# Substitutions in a minibinder against ribosomal protein bS6

The target is the bacterial small ribosomal subunit protein bS6.

Target sequence: MNECVKACPWEGVRTLAKRQYEAILILNPNVTEEELGTVQERVLNQIAVRGGEVSRVDTWGRRRMFYPIKHSRDGHYVICHFVADAPAIKLIENNWRITDGLLRHLVVRLGDA

Starting binder sequence: GFDMRTSNGKLLRVYFEVTDNDKDGKGLYDVYLAIYNMENGKPRLLQVFMYWKSKDKDATKKISESTFSKFASQLSPEDRKLAEEAYKAYLAQ

Predicted starting complex, target first:
């Protein structure tokens, strides 16, 4: 599988390319449904603030966590598919780390966009 | 993480991650195992396990068979079979 890339010199330089990611987001379920929606919107907006583009959001809903977080045995699970530059991921995660109502986050790289 | 094919040819991605998510203020690392069905070019998360907090960012403890089976029993029979193959491959890493 050697796809020989016939490139100009500039094509040998890695260009910024969007990559596909999935965020597994676990929100505090012990709030009103209105507050839950507000936190979810804030969390997803951090992707857009860093130039990411959300393509799909799947809500799994309330599920038991194997390891309790902040006095909660359950979490509200949101699975978000998005594309972003690789450097943006750390910046997005840094914002998520300080976001009230977001208990855990995990970002998985799925492939190139 | 790593990609694998099941015995019936389905493509899975098995993702293992240790993260510094210290929202509890305890100075611990979170350890995850996530299993994806990658067929049709659209990843679908089958299951995610958060199974360990560790003081060591190079955590070596793996999810036990009994814990895995408990959470895998919640999947459809078809998804459970896929997850079991991924778990066996994960243990072989």
């Amino acid at each position: 599988m050697n796809e020989c890339v016939k490139a100009c010199p500039w094509e040998g330089v890695r260009t910024l390319a969007k990559r596909q990611y999935e965020a597994i987001l676990i929100l505090n379920p012990n709030v009103t449904e209105e507050e839950l929606g507000t936190v979810q919107e804030r969390v997803l907006n951090q992707i857009a603030v860093r130039g990411g583009e959300v393509s799909r959001v799947d809500t799994w809903g309330r599920r038991r966590m194997f390891y309790p977080i902040k006095h909660s045995r359950d979490g509200h699970y949101v699975i978000c598919h998005f594309v972003a530059d690789a450097p943006a991921i750390k910046l997005i995660e840094n914002n998520w780390r300080i976001t009230d109502g977001l208990l855990r986050h995990l970002v998985v790289r799925l492939g190139d966009a | 993480g790593f990609d694998m094919r099941t015995s019936n040819g389905k493509l899975l991605r098995v993702y293992f991650e240790v993260t510094d998510n210290d929202k509890d203020g305890k100075g611990l690392y979170d350890v995850y195992l996530a299993i994806y069905n990658m067929e049709n070019g659209k990843p679908r998360l089958l299951q995610v396990f958060m199974y360990w907090k560790s003081k060591d960012k190079d955590a070596t403890k793996k999810i036990s068979e009994s814990t895995f089976s408990k959470f895998a029993s919640q999947l459809s029979p078809e998804d459970r079979k896929l997850a079991e193959e991924a778990y066996k491959a994960y243990l072989a890493q």

All structures and binding changes here are a model's predictions, not laboratory measurements.

## Round 1: R13L/D30A/Y36I/M50G

R13L/D30A/Y36I/M50G decreases predicted affinity, so the starting design stays. Originally, binder R13 and Y36 hydrogen-bond to the target's L110 backbone and E22 respectively, D30 forms a salt bridge with target R104, and M50 rests on target Y67. The variant cannot be placed reliably, and no single substitution can be blamed.

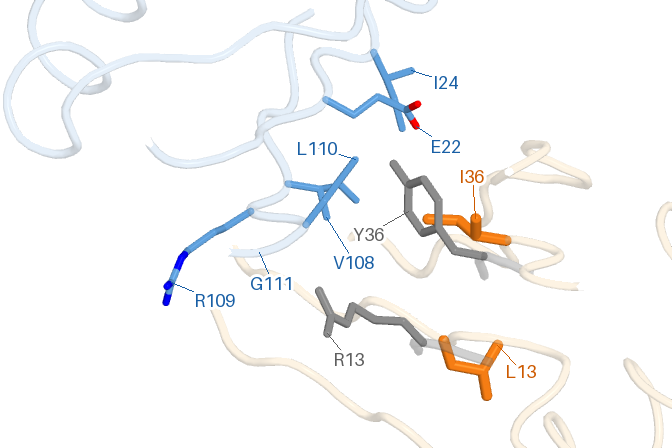
Y36I and R13L overlaid on the earlier pose near target E22, V108 and L110, with old side chains gray, new ones orange and target residues blue. These views use one predicted model apiece and draw its polar contacts as dashes; the text follows the consensus of the predictions, so the two can differ.

## Round 2: T19P/L46A

With T19P/L46A, the design is less likely to bind, by the model. Binder T19 only grazes target L106, as L46 does target W60, and the variant has no dependable pose. Such marginal contacts explain little, though proline, which lacks a backbone NH, may disturb strand 2.

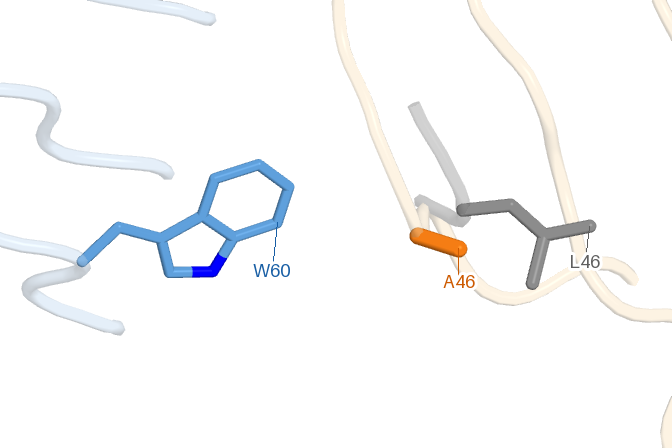
L46A beside target W60.

## Round 3: R13I/T67M

R13I/T67M lowers predicted affinity. Binder R13 hydrogen-bonds to the backbone of target L110, while T67, on the helix, has no stable partner. An isoleucine side chain cannot make that bond, a plausible cause, although the variant's placement is uncertain.

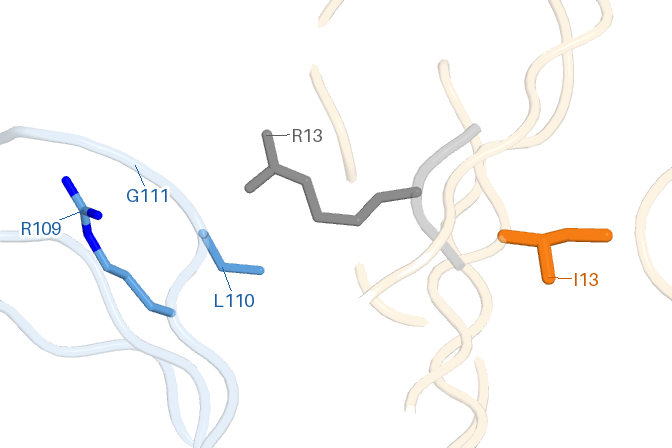
R13I overlaid on the earlier pose near target R109, L110 and G111.

## Round 4: A34L

A34L increases predicted affinity greatly and is carried forward. On binder strand 3, alanine makes no lasting contact, whereas leucine reaches target L106, probably filling a gap over the target's hydrophobic sheet. Binder D30 also gains a hydrogen bond to target Y67, and V48 and M50 settle against target W60 and M65 respectively.

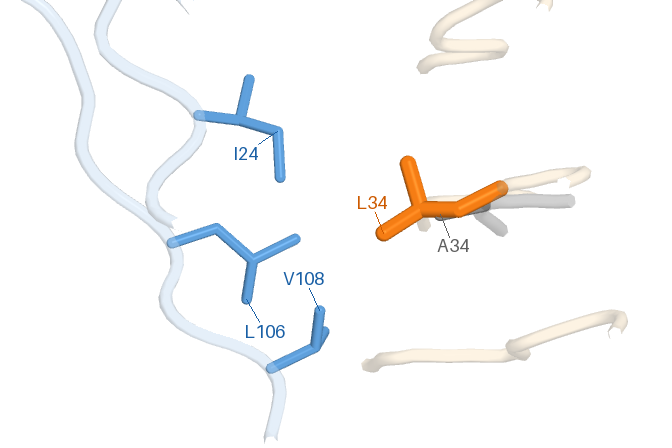
A34L with target I24, L106 and V108.

## Round 5: K23W/Y36K

K23W/Y36K makes binding far less likely, by the model. Binder K23 sits near the like charge of target R97, while tryptophan lies against target R104 and H105. Binder K36 forms a salt bridge with target E22 but gives up tyrosine's packing against target E22 and L110. The binder shifts and its P43 leaves L110, suggesting that better charge pairing does not repay the lost packing.

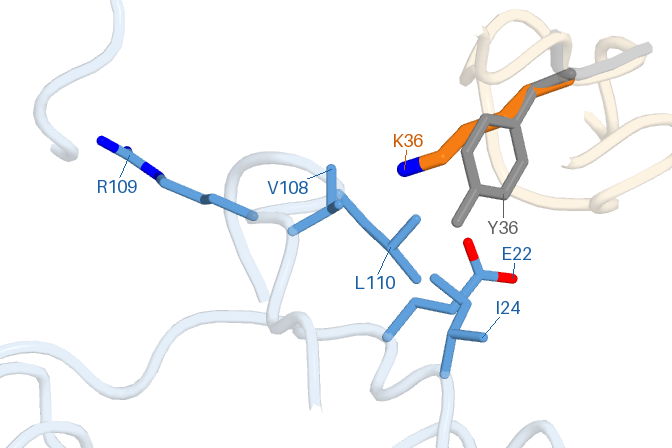
Y36K with target E22, V108 and L110.

## Round 6: T6D/K42Q/M50F/W52R

After T6D/K42Q/M50F/W52R, predicted affinity falls sharply. In the best design so far, binder M50 and W52 lie against the target loop carrying M65, F66 and Y67, while T6 and K42 have no regular partners. The model finds no trustworthy arrangement for the variant, so the cause stays open.

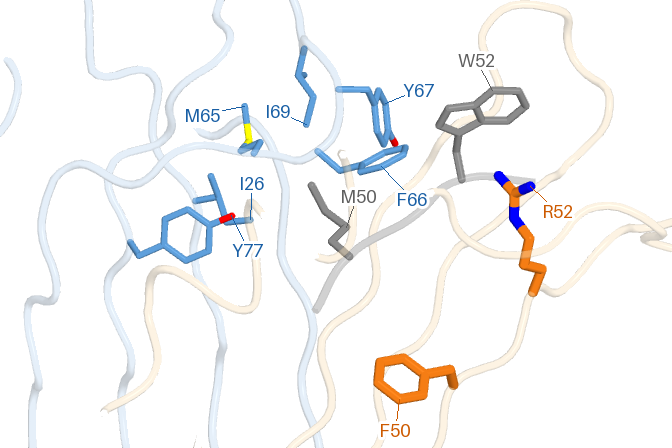
M50F and W52R overlaid on the earlier pose near target M65, F66 and Y67.

## Round 7: E17K/L34F

E17K/L34F brings a large decrease in predicted affinity. Both original binder residues touch target L106, and E17 also meets target V108. Phenylalanine may be too bulky here, or the charge reversal may hurt, but the new pose is too uncertain to tell.

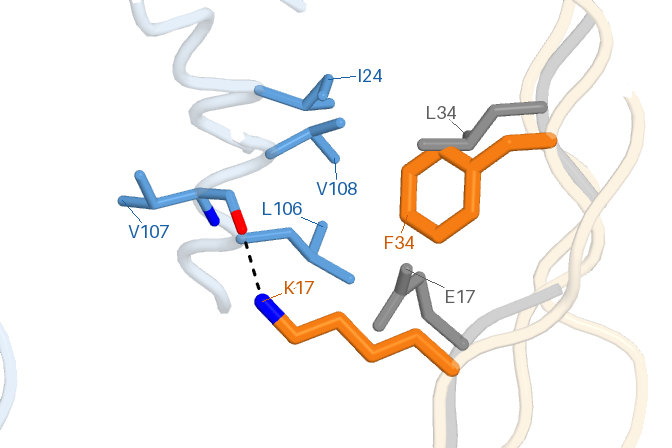
L34F and E17K with target I24, L106 and V108.

## Round 8: Y32W/W52R

With Y32W/W52R, the design is more likely to bind, by the model, and both substitutions are kept. Binder Y32 touches only target L106, whereas the larger tryptophan spans target I26, R104, H105 and L106. Binder R52 holds on to target Y67 but loses F66 and approaches the positive R104. The binder's K70 picks up target F66 and Q74 bonds to the target R64 backbone, though M50 leaves target M65. The broad indole ring looks the likelier contributor, but is not tested alone.

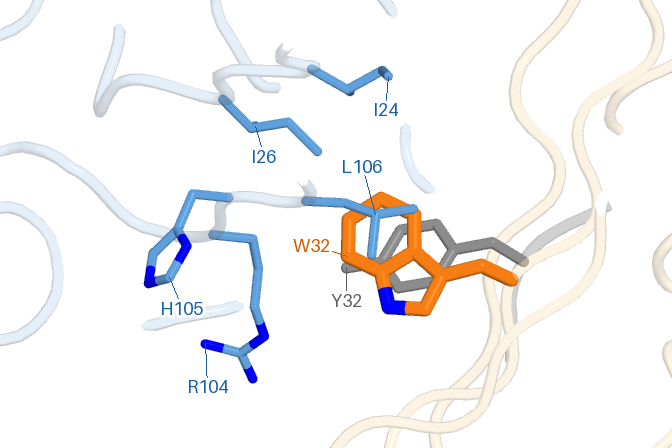
Y32W with target I26, R104, H105 and L106.

## Round 9: L46M

L46M leaves predicted affinity about the same and is not kept. Either side chain merely brushes target W60, which suggests a peripheral position. Binder N21 loses its hydrogen bond to target R104 at no evident cost.

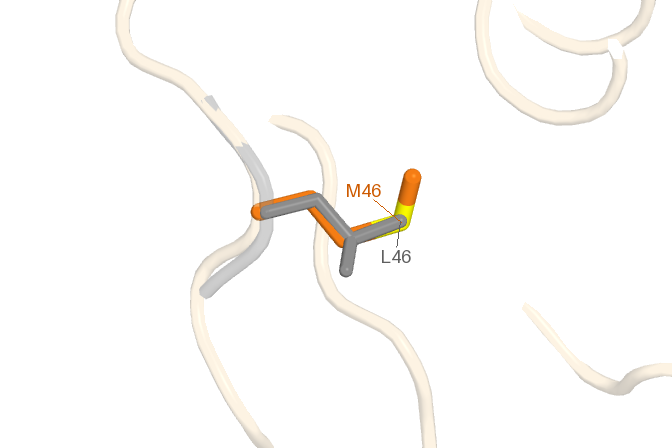
L46M, with no target residue near enough to draw.

## Round 10: V48M

V48M decreases predicted affinity steeply. Valine, on binder strand 4, nestles among target I24, W60 and Y77, and methionine loses W60. Nearby contacts rearrange, with the binder's F71 and Q74 releasing target M65 and R64. This site seems to suit a short, branched side chain better than a long, flexible one.

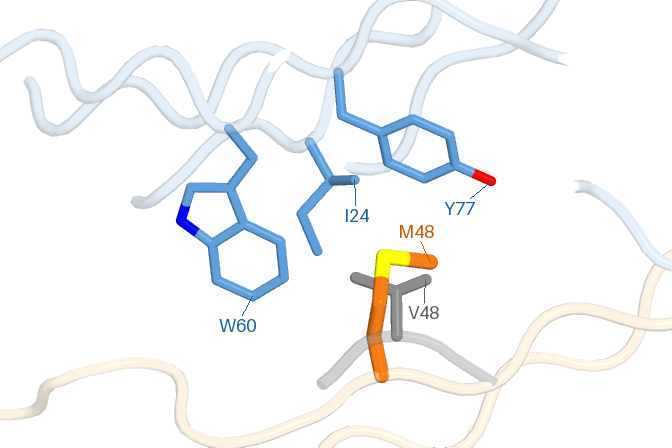
V48M with target I24, W60 and Y77.

## Round 11: K23Y/D24I/L45F/F71L

K23Y/D24I/L45F/F71L leaves the design much less likely to bind, by the model. Binder position 23 trades target R97 for a hydrogen bond to R104, while D24I removes a salt bridge to that arginine. Binder L45 fits against target I24, W60 and I79, but phenylalanine only skims W60, and F71L gives up target M65. The binder shifts, perhaps because of the lost hydrophobic packing.

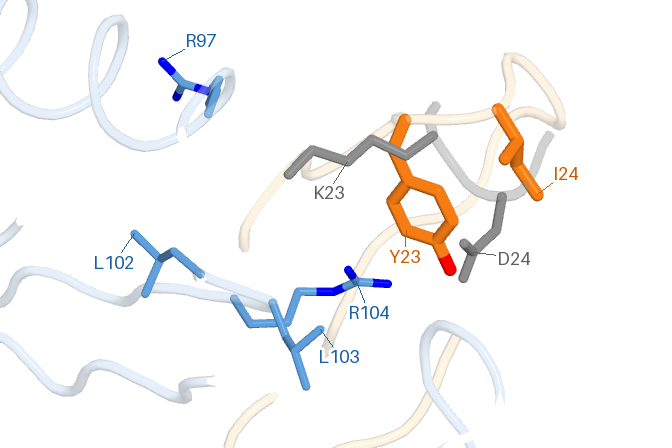
K23Y and D24I with target R97 and R104.

## Round 12: K42Q/M50F/Y51W/E65K

K42Q/M50F/Y51W/E65K raises predicted affinity, and all four join the best design so far. Binder M50 touches target I26 and Y67, and phenylalanine adds M65, F66 and I69. Binder W51 has less contact with target Y67 than tyrosine had, and positions 42 and 65 make no steady contact. An aromatic ring filling the target's hydrophobic loop is therefore the likeliest explanation, though not isolated. K42Q and M50F also appear in round 6, so the accompanying residues evidently matter.

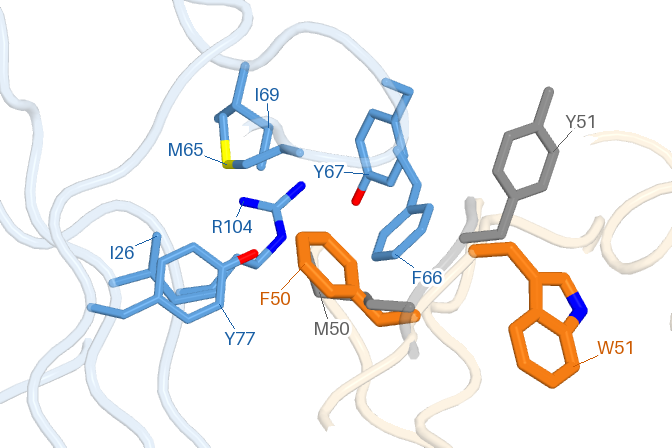
M50F and Y51W with target I26, M65, F66, Y67 and I69.

## Round 13: V48M/W51M

Under V48M/W51M, predicted affinity drops a long way. Binder M48 keeps valine's partners, target I24, W60 and Y77, and M51 packs more closely against target Y67. However, binder L45 loses target I24 and F50 loses target F66. Together with round 10, this suggests that methionine at 48 unsettles the surrounding interface.

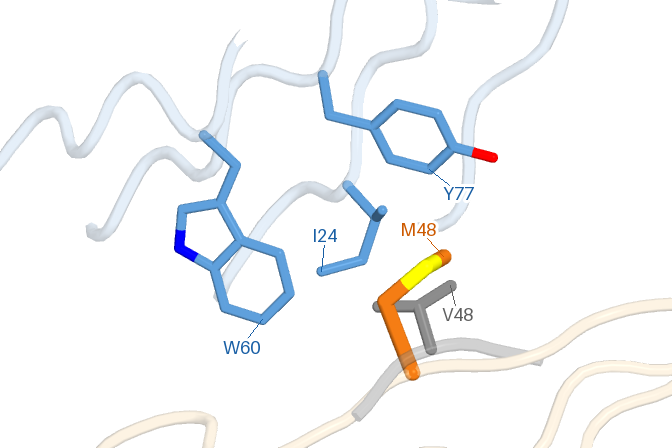
V48M among target I24, W60 and Y77.

## Round 14: D30E

D30E is about as likely to bind, by the model, and aspartate stays. Either acid hydrogen-bonds to target Y67 and pairs with target R104. The longer glutamate adds packing against both, possibly offset by binder W32 losing target I24 and H105.

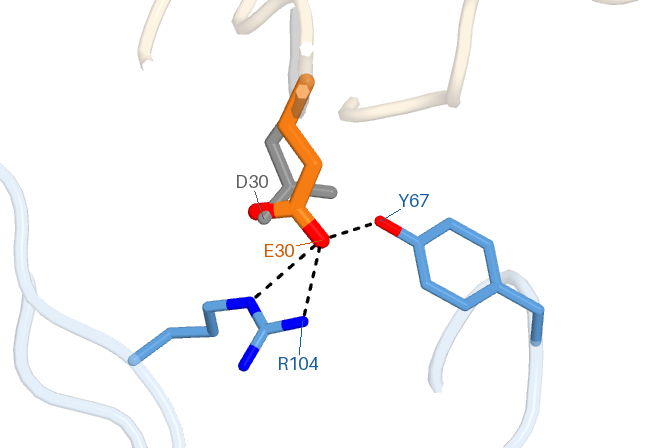
D30E with target Y67 and R104.

## Round 15: Y15A/D30I/W32F/Q47I

Y15A/D30I/W32F/Q47I greatly reduces predicted affinity. Y15A removes contact with target V108 and the R109 backbone, and D30I removes the polar links to target Y67 and R104. Binder F32 retains only target L106 from tryptophan's wide footprint, while position 47 remains marginal. The losses probably add up.

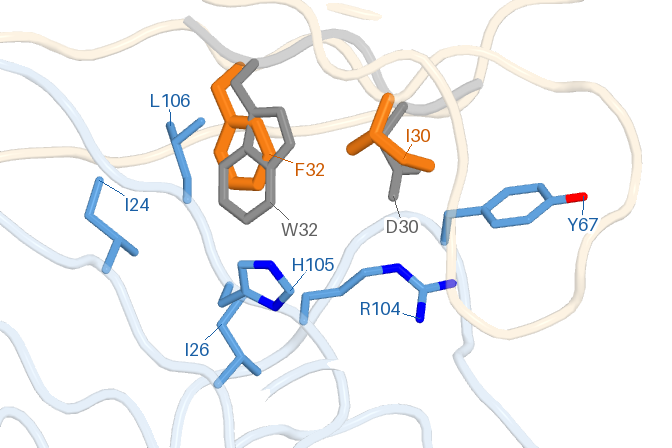
W32F and D30I with target I26, Y67, R104 and L106.

## Round 16: T19Q/N21D/Q47W/L75I

With T19Q/N21D/Q47W/L75I, the model finds binding far less likely. Binder Q19 gains a hydrogen bond to the target H105 backbone, but N21D loses target R104, L75I loses target F66, and W47 scarcely reaches target W60. Hydrogen bonds from binder Y15 and D30 also disappear, and the new contacts apparently cannot compensate.

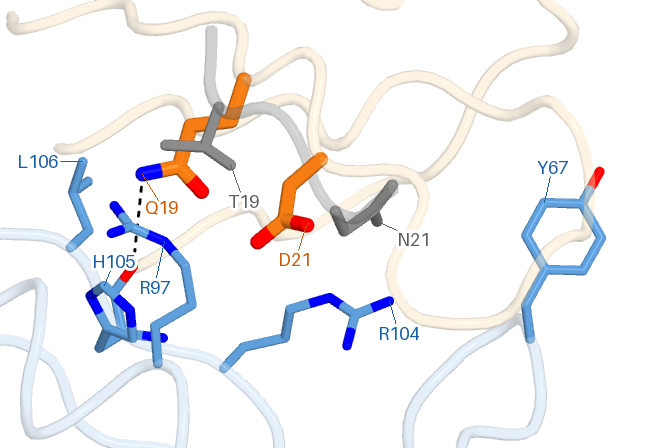
N21D and T19Q with target R104, H105 and L106.

## Round 17: N21Y

N21Y has essentially no effect on predicted affinity and is not adopted. In this binder loop, tyrosine keeps asparagine's contact with target R104 and adds packing and hydrogen bonds to target H105. Binder F50 meanwhile loses target F66, which may cancel the gain.

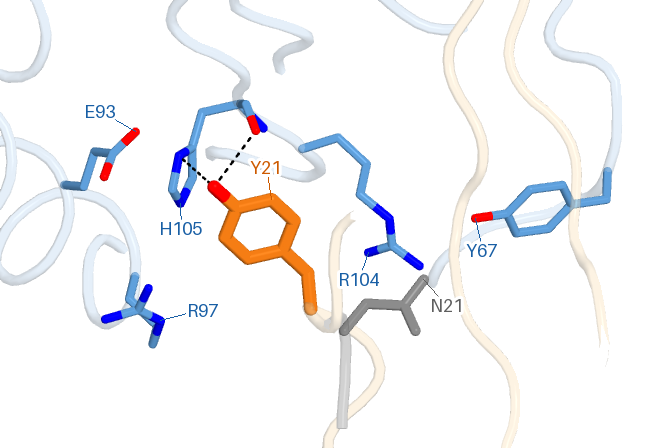
N21Y with target R104 and H105.

## Round 18: K23Y/L34M/Y36K/P43L

K23Y/L34M/Y36K/P43L cuts predicted affinity heavily. Binder Y23 lies against target R97 and R104 without lysine's backbone hydrogen bond, and M34 keeps leucine's partners. Y36K abandons target E22, V108 and L110, while P43L swaps L110 for E22. The binder shifts, pulling its L45 off target I24 and I79. As in round 5, losing Y36 is a suspect, though other substitutions accompany it.

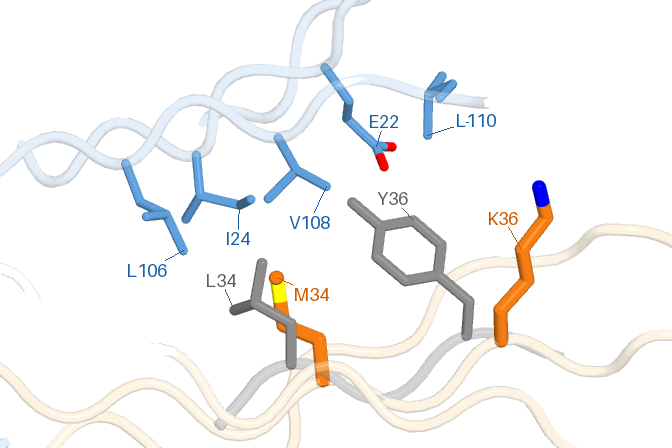
L34M and Y36K with target E22, I24, L106, V108 and L110.

## The best design

The best design comes from round 12 and carries Y32W/A34L/K42Q/M50F/Y51W/W52R/E65K. By the model, it is far more likely to bind than the starting design, and its interface is predicted with confidence.

Final sequence: GFDMRTSNGKLLRVYFEVTDNDKDGKGLYDVWLLIYNMENGQPRLLQVFFWRKSKDKDATKKISKSTFSKFASQLSPEDRKLAEEAYKAYLAQ

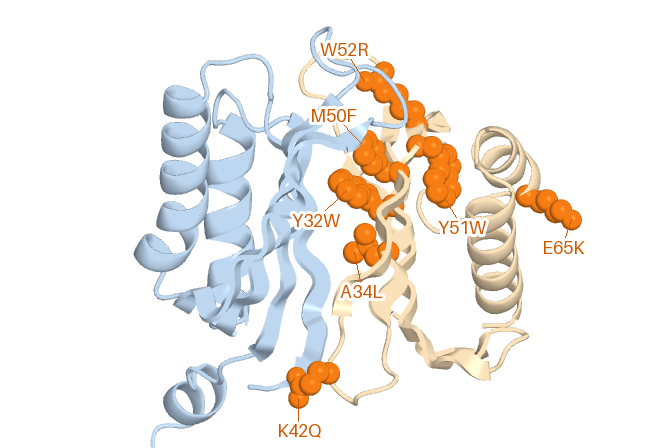
The final complex, with the target pale blue, the binder pale orange and side chains that differ from the start as orange spheres.

## What this target wants from a binder

The predictions favor a binder sheet that covers target I24, I26, L106 and V108 with well-fitted hydrophobic side chains. The clearest evidence, from single substitutions, supports leucine at binder position 34 and compact valine at 48. Combined substitutions point to tryptophan at 32, leucine at 45, and phenylalanine at 50 against the target loop from M65 to I69.

Around this core, the favored designs keep an acid at binder position 30 for target Y67 and R104, tyrosine at 36 for target E22 and L110, and binder R13 and Y15 for hydrogen bonds to the target backbone.

The predictions disfavor methionine at binder position 48 and, less certainly, lysine at 36 and phenylalanine at 34 or 45. Extra contacts at the rim bring no predicted gain when core packing is lost alongside them.